# Reading the interface between a minibinder and a GCN5 family acetyltransferase

The target is a GCN5 family acetyltransferase from Stenotrophomonas, and the binder is a 73-residue miniprotein. All structures and binding outcomes here come from computer prediction rather than measurement.

Target sequence: MANQEGIALAPAEPEDVEQLCTSLQRFNRPFVGEAQESEVRIVARDAQGALLGGILADVALGWLEIHVLWVEPGLRSTGLGSALLEACERRARELGAHSARLDTFDWQAEPFYACHGYAVFARLGDYPPGHERVFMSKRLV

Starting binder: MTEEIREELEEVAAADDDELAAYMEEVDREIAEEDLEITGRAGVALFVLSHQLRRGDITPDEFRAKVKALLEQ

The two are predicted to dock like this:
Amino acid sequence: MANQEGIALAPAEPEDVEQLCTSLQRFNRPFVGEAQESEVRIVARDAQGALLGGILADVALGWLEIHVLWVEPGLRSTGLGSALLEACERRARELGAHSARLDTFDWQAEPFYACHGYAVFARLGDYPPGHERVFMSKRLV
Amino acid sequence: MTEEIREELEEVAAADDDELAAYMEEVDREIAEEDLEITGRAGVALFVLSHQLRRGDITPDEFRAKVKALLEQ
């Protein structure tokens, strides 16, 4: 599409992406300060170094966000998933989190999180078509 | 199991209640200072047993007995 003189539309360059992010961060600064994202990562490996499971999460702005909780199928029902989740939540409280959140698909782990006190606060339908994406949260304090 | 895990299991199996509390705090400190890495199935079992102990699902005596059983594998 041709642009009028003085306004050009073009694909972003890498430096444009960085500058856009920086501009938004600067705009947000008065509300969040120099807030830092603290990572929580716990992994289990066998003797050969292969992953048996783990949890990847971060704490920012008073919230724990769980990105990944995975346990090899052969170790499911051993309690490893629960142990990982609770260790992560305990660390998050030390980092100042008052609440936790995650999203999961309707075929994944909704019942597991519900057993640990997470409650659904939103569902997005047809995400993917025929399924739901489920958003859950829990008060940690 | 590795020699390091065996030594950890031996120490924990012989620990009194105050030493167990200190052990749990050390695990939390490792998570806080560095990513915690759990090694091997014995390490996984110890981590799960520690979680059960924190919840009160097992007593310290039951915990020590179960850790000792891991050493016998």

The site pairs a strand, running through target Arg41 to Arg45, with a helix that presents Leu80, Ala83, Leu84 and Ala87, followed by Arg90 and Arg91, with Glu86 alongside. A binder loop lies along the strand, while the binder's second and third helices meet the target helix. Each design mutates the template, meaning the best binder so far, and is compared with it.

## Design 1: Leu36Glu + Phe47Asp

Carrying Leu36Glu + Phe47Asp, the binder is predicted to attach far less firmly. In the template, loop residue Leu36 rests on target Ile42 and forms backbone hydrogen bonds with the strand. Phe47, in the third helix, covers target Leu80, Ala83, Leu84 and Ala87. The variant has no reliable bound pose. Burying carboxylates against these nonpolar surfaces is probably costly, though the two effects cannot be separated.

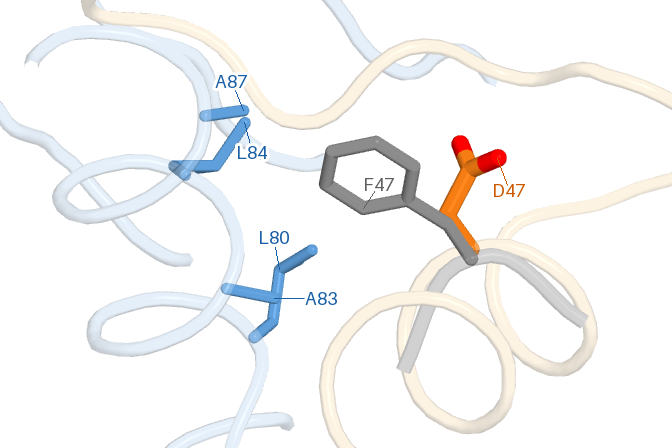
Phe47Asp laid onto the template's pose by target Leu80, Ala83, Leu84 and Ala87, with the old side chain gray, the new one orange and target residues blue. The close-ups each come from a single predicted structure, whose polar contacts are dashed; some don't hold up in repeat predictions, and the text doesn't count them.

## Design 2: Ala32Gln + Arg54Met

The predicted effect of Ala32Gln + Arg54Met is unfavorable. Ala32, in the second helix, sits against target Arg91; Gln32 instead makes a backbone hydrogen bond to it and reaches target Glu94. In the third helix, Met54 removes a positive charge beside target Arg90 but only grazes that residue, where Arg54 lay against it. Binder His51 also loses its hydrogen bond to target Glu86. Either mutation could be responsible.

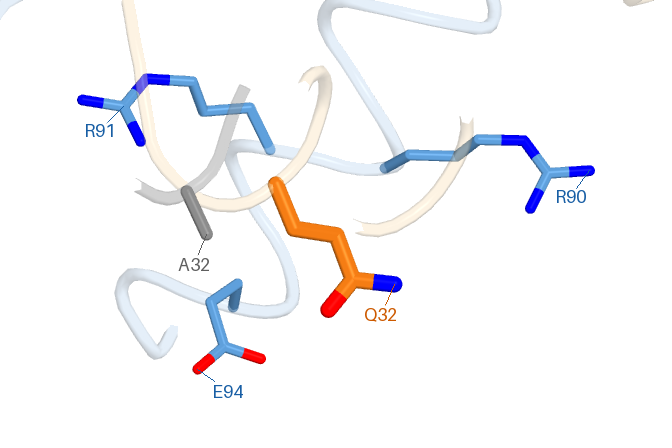
Ala32Gln near target Arg90, Arg91 and Glu94, with the old binder laid onto the new pose.

## Design 3: Val44Phe

Following Val44Phe, modelled binding is sharply reduced. Val44, early in the third helix, touches target Leu80. With phenylalanine there, no dependable pose emerges, suggesting that the ring is too bulky for the space between the target's strand and helix.

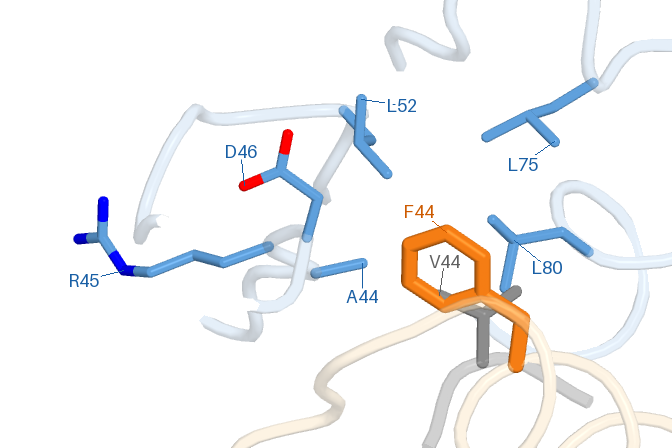
Val44Phe among target Ala44, Arg45, Asp46, Leu52, Leu75 and Leu80.

## Design 4: Val48Phe

Against the target, Val48Phe is expected to perform far worse than the template. One helical turn further on, Val48 lies against target Gly79 and Leu80, and the variant finds no convincing way to dock. Glycine lets a partner approach closely, so a large ring probably holds the helices apart.

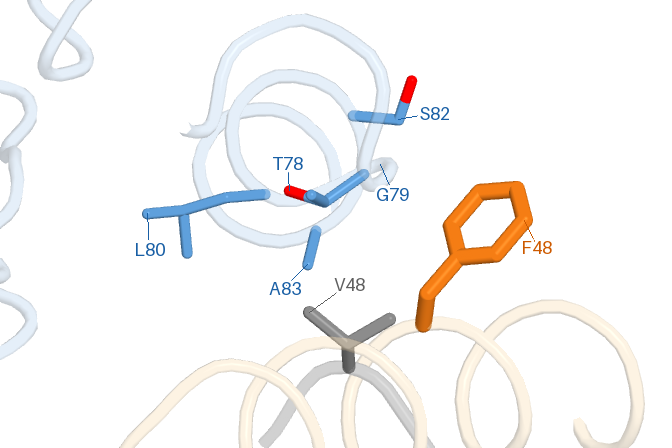
Val48Phe beside target Thr78, Gly79, Leu80, Ser82 and Ala83.

## Design 5: Gly40Ala

According to the prediction, Gly40Ala binds far more weakly than the template. Loop residue Gly40 makes a backbone hydrogen bond with target Arg45, but with alanine the pose becomes uncertain. The loop may need a conformation that favors glycine, or may lack room for even a methyl group.

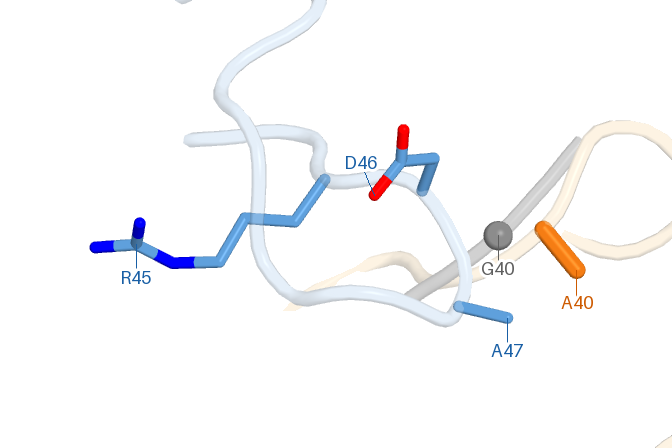
Gly40Ala next to target Arg45, Asp46 and Ala47.

## Design 6: Val44Ile

With Val44Ile, the binder is expected to hold on more firmly. Ile44 keeps valine's contact with target Leu80 and adds target Ala44 on the strand. One extra carbon seems to fill a space that phenylalanine overfills. The gain comes even though binder Leu36 loses a backbone hydrogen bond to target Arg41, and binder Glu37 stops resting on target Arg45. This becomes the template.

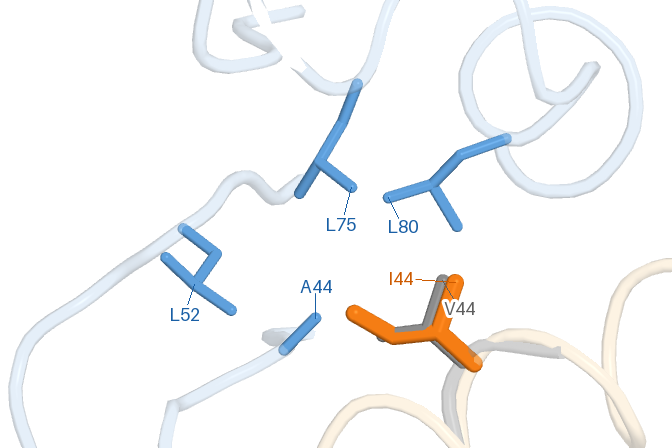
Val44Ile among target Ala44, Leu52, Leu75 and Leu80.

## Design 7: Leu49Ala

The computed effect of Leu49Ala on binding is favorable. Neither leucine nor alanine at this third-helix position touches the target consistently, so the contacts offer no explanation. Ala49 joins the template.

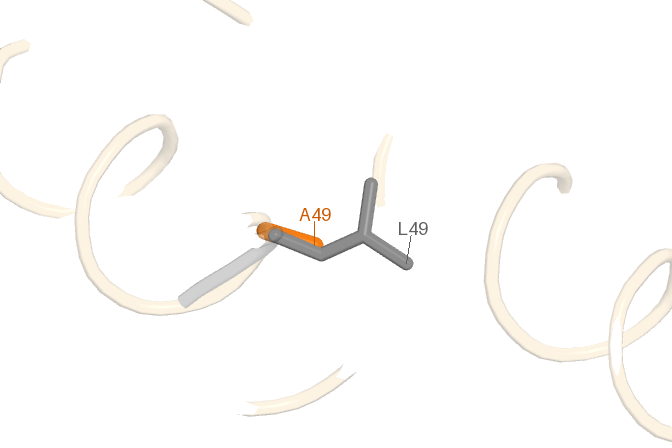
Leu49Ala, with no target residue close enough to draw.

## Design 8: His51Val

After His51Val, predicted binding is reduced. His51, in the third helix, touches target Ala83 and Glu86 and hydrogen-bonds to the latter. Valine keeps both contacts but cannot make that bond. Nearby, binder Val48 shifts from target Leu80 to Ala83, and binder Asp28 stops leaning on target Arg90. The missing bond may be a cost in this setting, and His51 stays.

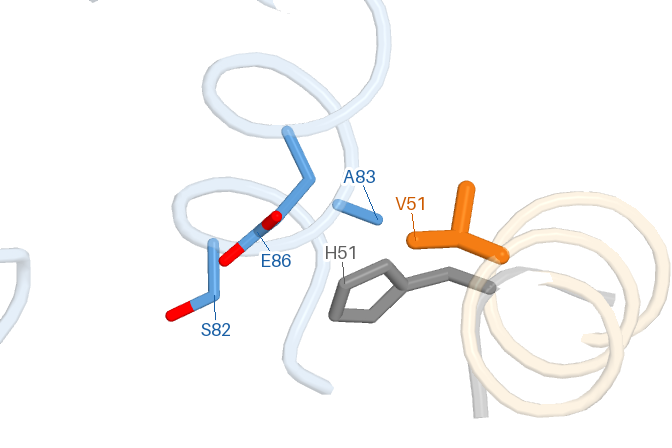
His51Val beside target Ser82, Ala83 and Glu86.

## Design 9: Ile38Phe

In the model, Ile38Phe performs far worse than the template. Loop residue Ile38 sits on target Ala44 while its backbone hydrogen-bonds with target Arg45. No trustworthy pose remains with phenylalanine, whose ring may keep the loop too far from the strand to pair with it.

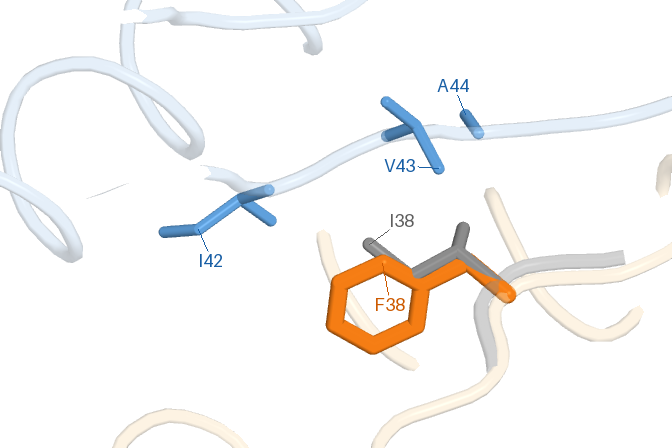
Ile38Phe by target Ile42, Val43 and Ala44.

## Design 10: Phe47Gln

The prediction has Phe47Gln binding far less well than the template. Glutamine replaces the ring covering target Leu80, Ala83, Leu84 and Ala87, and the binder no longer docks reliably. As this mutation is alone and uncharged, the patch appears to need a nonpolar partner, which also fits the result with aspartate.

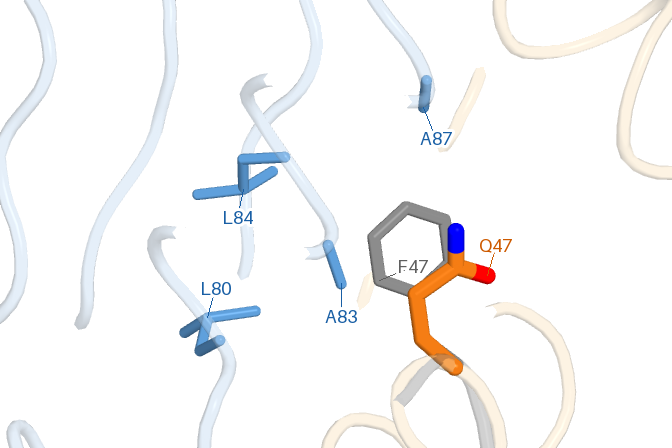
Phe47Gln laid onto the template's pose by target Leu80, Ala83, Leu84 and Ala87.

## Design 11: Ala32Gly

Carrying Ala32Gly, the binder is predicted to attach much less firmly. The methyl group against target Arg91 disappears, leaving a backbone hydrogen bond. The loop's contacts also rearrange, with binder Asp35 replacing Glu34 in a salt bridge to target Arg41. Glycine is a poor helix former, so a loosened second helix may matter more than the lost contact.

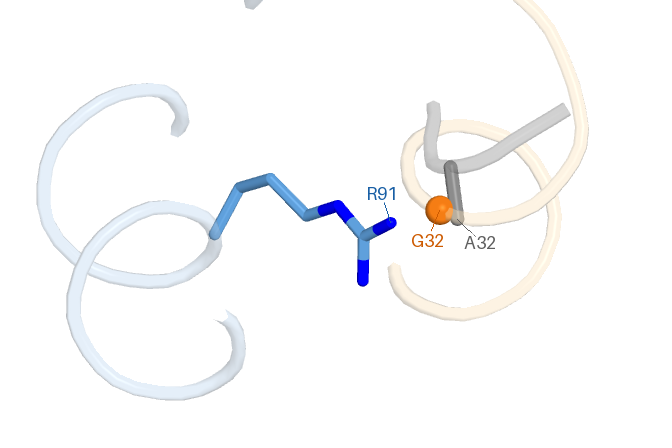
Ala32Gly beside target Arg91.

## Design 12: Thr39Ile

Thr39Ile has a favorable predicted effect. Both threonine and isoleucine at this loop position merely brush target Arg45, Asp46 and Ala47, so the contacts do not account for the gain. Isoleucine might help keep the loop extended along the strand. Ile39 is carried forward.

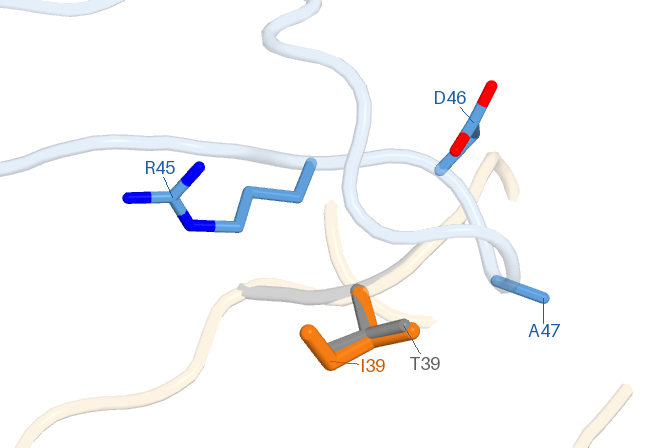
Thr39Ile near target Arg45, Asp46 and Ala47.

## Design 13: Leu70Ile

Following Leu70Ile, computed binding is essentially unaltered. This fourth-helix position has no lasting contact with the target either way, and the swap preserves size and hydrophobicity. The template keeps Leu70.

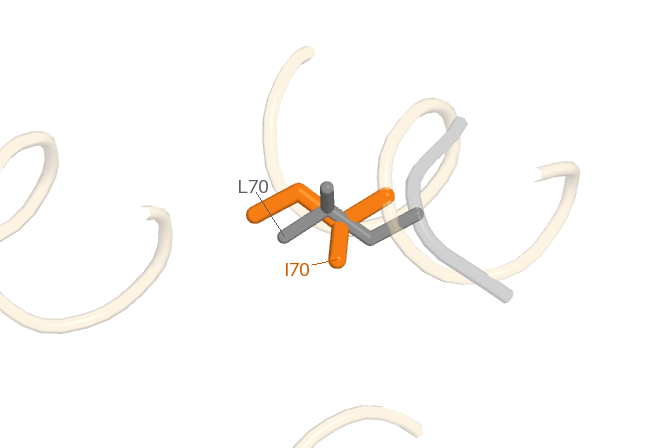
Leu70Ile, with no target residue close enough to draw.

## Design 14: His51Val + Arg54Trp

Against the target, His51Val + Arg54Trp is predicted to perform better than the template. Val51 again touches target Ala83 and Glu86 without a hydrogen bond. Trp54 lies against target Arg90, replacing a repelling charge with an aromatic face, a good chemical partner for arginine. Binder Arg41 gains a hydrogen bond to the backbone of target Gly74, while binder Ala32 loses touch with target Arg91.

Val51 alone was unfavorable on an earlier template, but Trp54 is never tested alone, so it may be either compensating for valine or cooperating with it. Both enter the template.

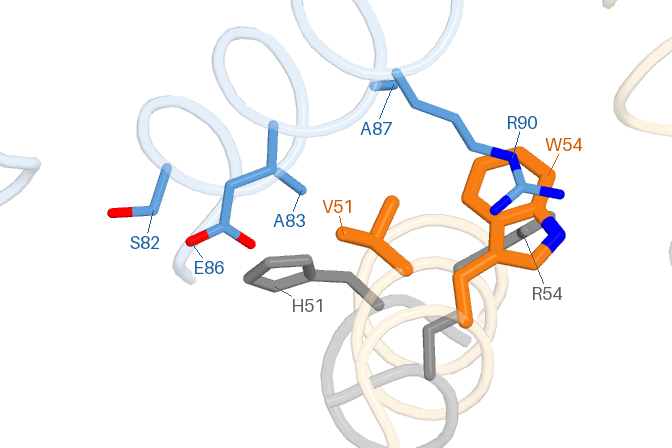
His51Val + Arg54Trp along target Ser82, Ala83, Glu86, Ala87 and Arg90.

## Design 15: Glu34Asn

According to the prediction, Glu34Asn binds about as well as the template. Loop residue Glu34 forms a salt bridge with target Arg41 but sits near the like charge of target Glu39. Asparagine gives up both, still touches Arg41 and hydrogen-bonds to its backbone. These changes plausibly cancel, and Glu34 stays.

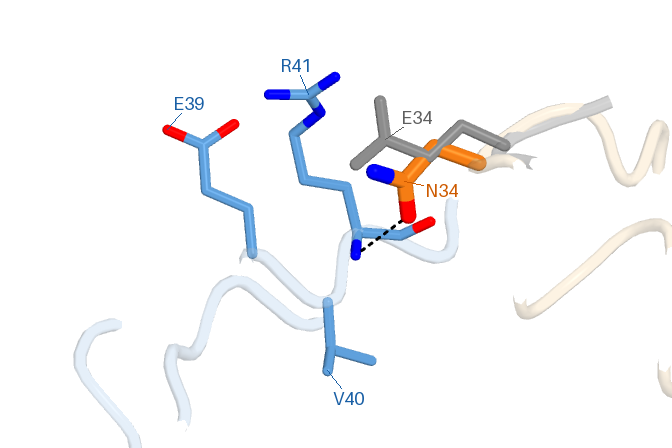
Glu34Asn near target Glu39, Val40 and Arg41.

## Design 16: Ile38Thr

With Ile38Thr, the binder is expected to attach far less firmly. Threonine keeps the backbone hydrogen bond with target Arg45 but loses isoleucine's packing on target Val43 and Ala44. Binder Ile31 also comes away from target Ile42 and Arg91. Together with Ile38Phe, this suggests that the position needs both hydrophobicity and the right shape.

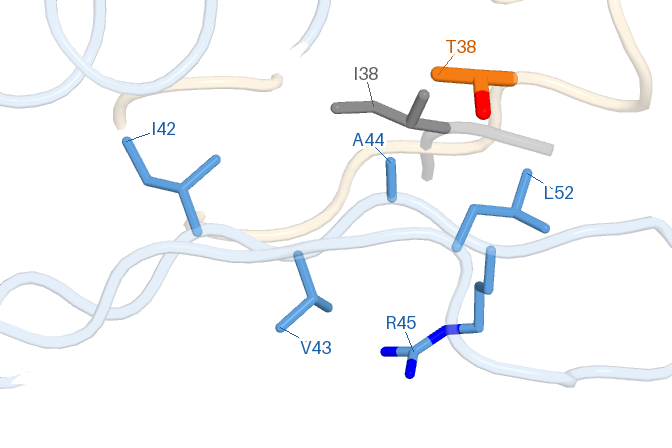
Ile38Thr among target Ile42, Val43, Ala44, Arg45 and Leu52.

## The resulting binder

The best binder is design 14, which carries Thr39Ile + Val44Ile + Leu49Ala + His51Val + Arg54Trp. It is predicted to bind far better than the starting design, with a confidently modelled interface.

Final binder: MTEEIREELEEVAAADDDELAAYMEEVDREIAEEDLEIIGRAGIALFVASVQLWRGDITPDEFRAKVKALLEQ

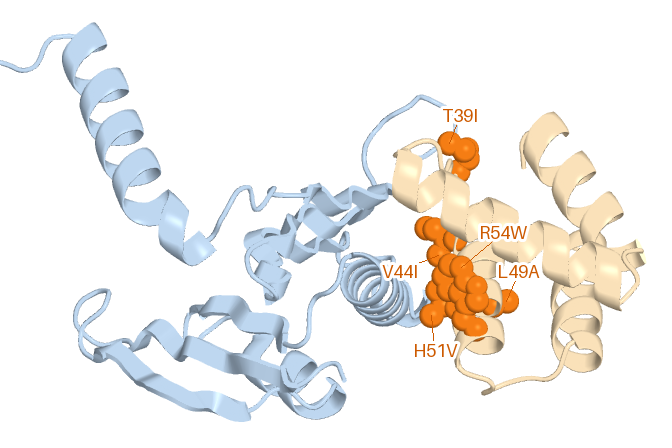
The whole final complex, with the target pale blue, the binder pale orange and side chains that differ from the start as orange spheres.

## What this target wants

The predictions favor a closely fitted hydrophobic center. Binder Phe47 covers the patch around target Leu80 and Ala83, Ile44 reaches target Ala44, Leu75 and Leu80, and compact Val48 sits over target Gly79. Polar side chains at 47 and phenylalanine at 44 or 48 are strongly disfavored.

Along the target strand, they favor backbone pairing with Arg45 through binder Ile38 and Gly40. Position 38 suits a branched aliphatic side chain, with both phenylalanine and threonine best avoided, and position 40 should stay glycine. Binder Ile39 and Ala49 are preferred for reasons the contacts leave open.

At the charged rim, the favored model has salt bridges from binder Asp28 to target Arg90 and from binder Arg55 to target Glu86, with binder Ile31 against target Ile42 and Arg91. Binder position 34 accepts glutamate or asparagine, while position 32 favors alanine over glycine. Finally, the predictions favor binder Val51 only when paired with Trp54, whose ring lies against target Arg90.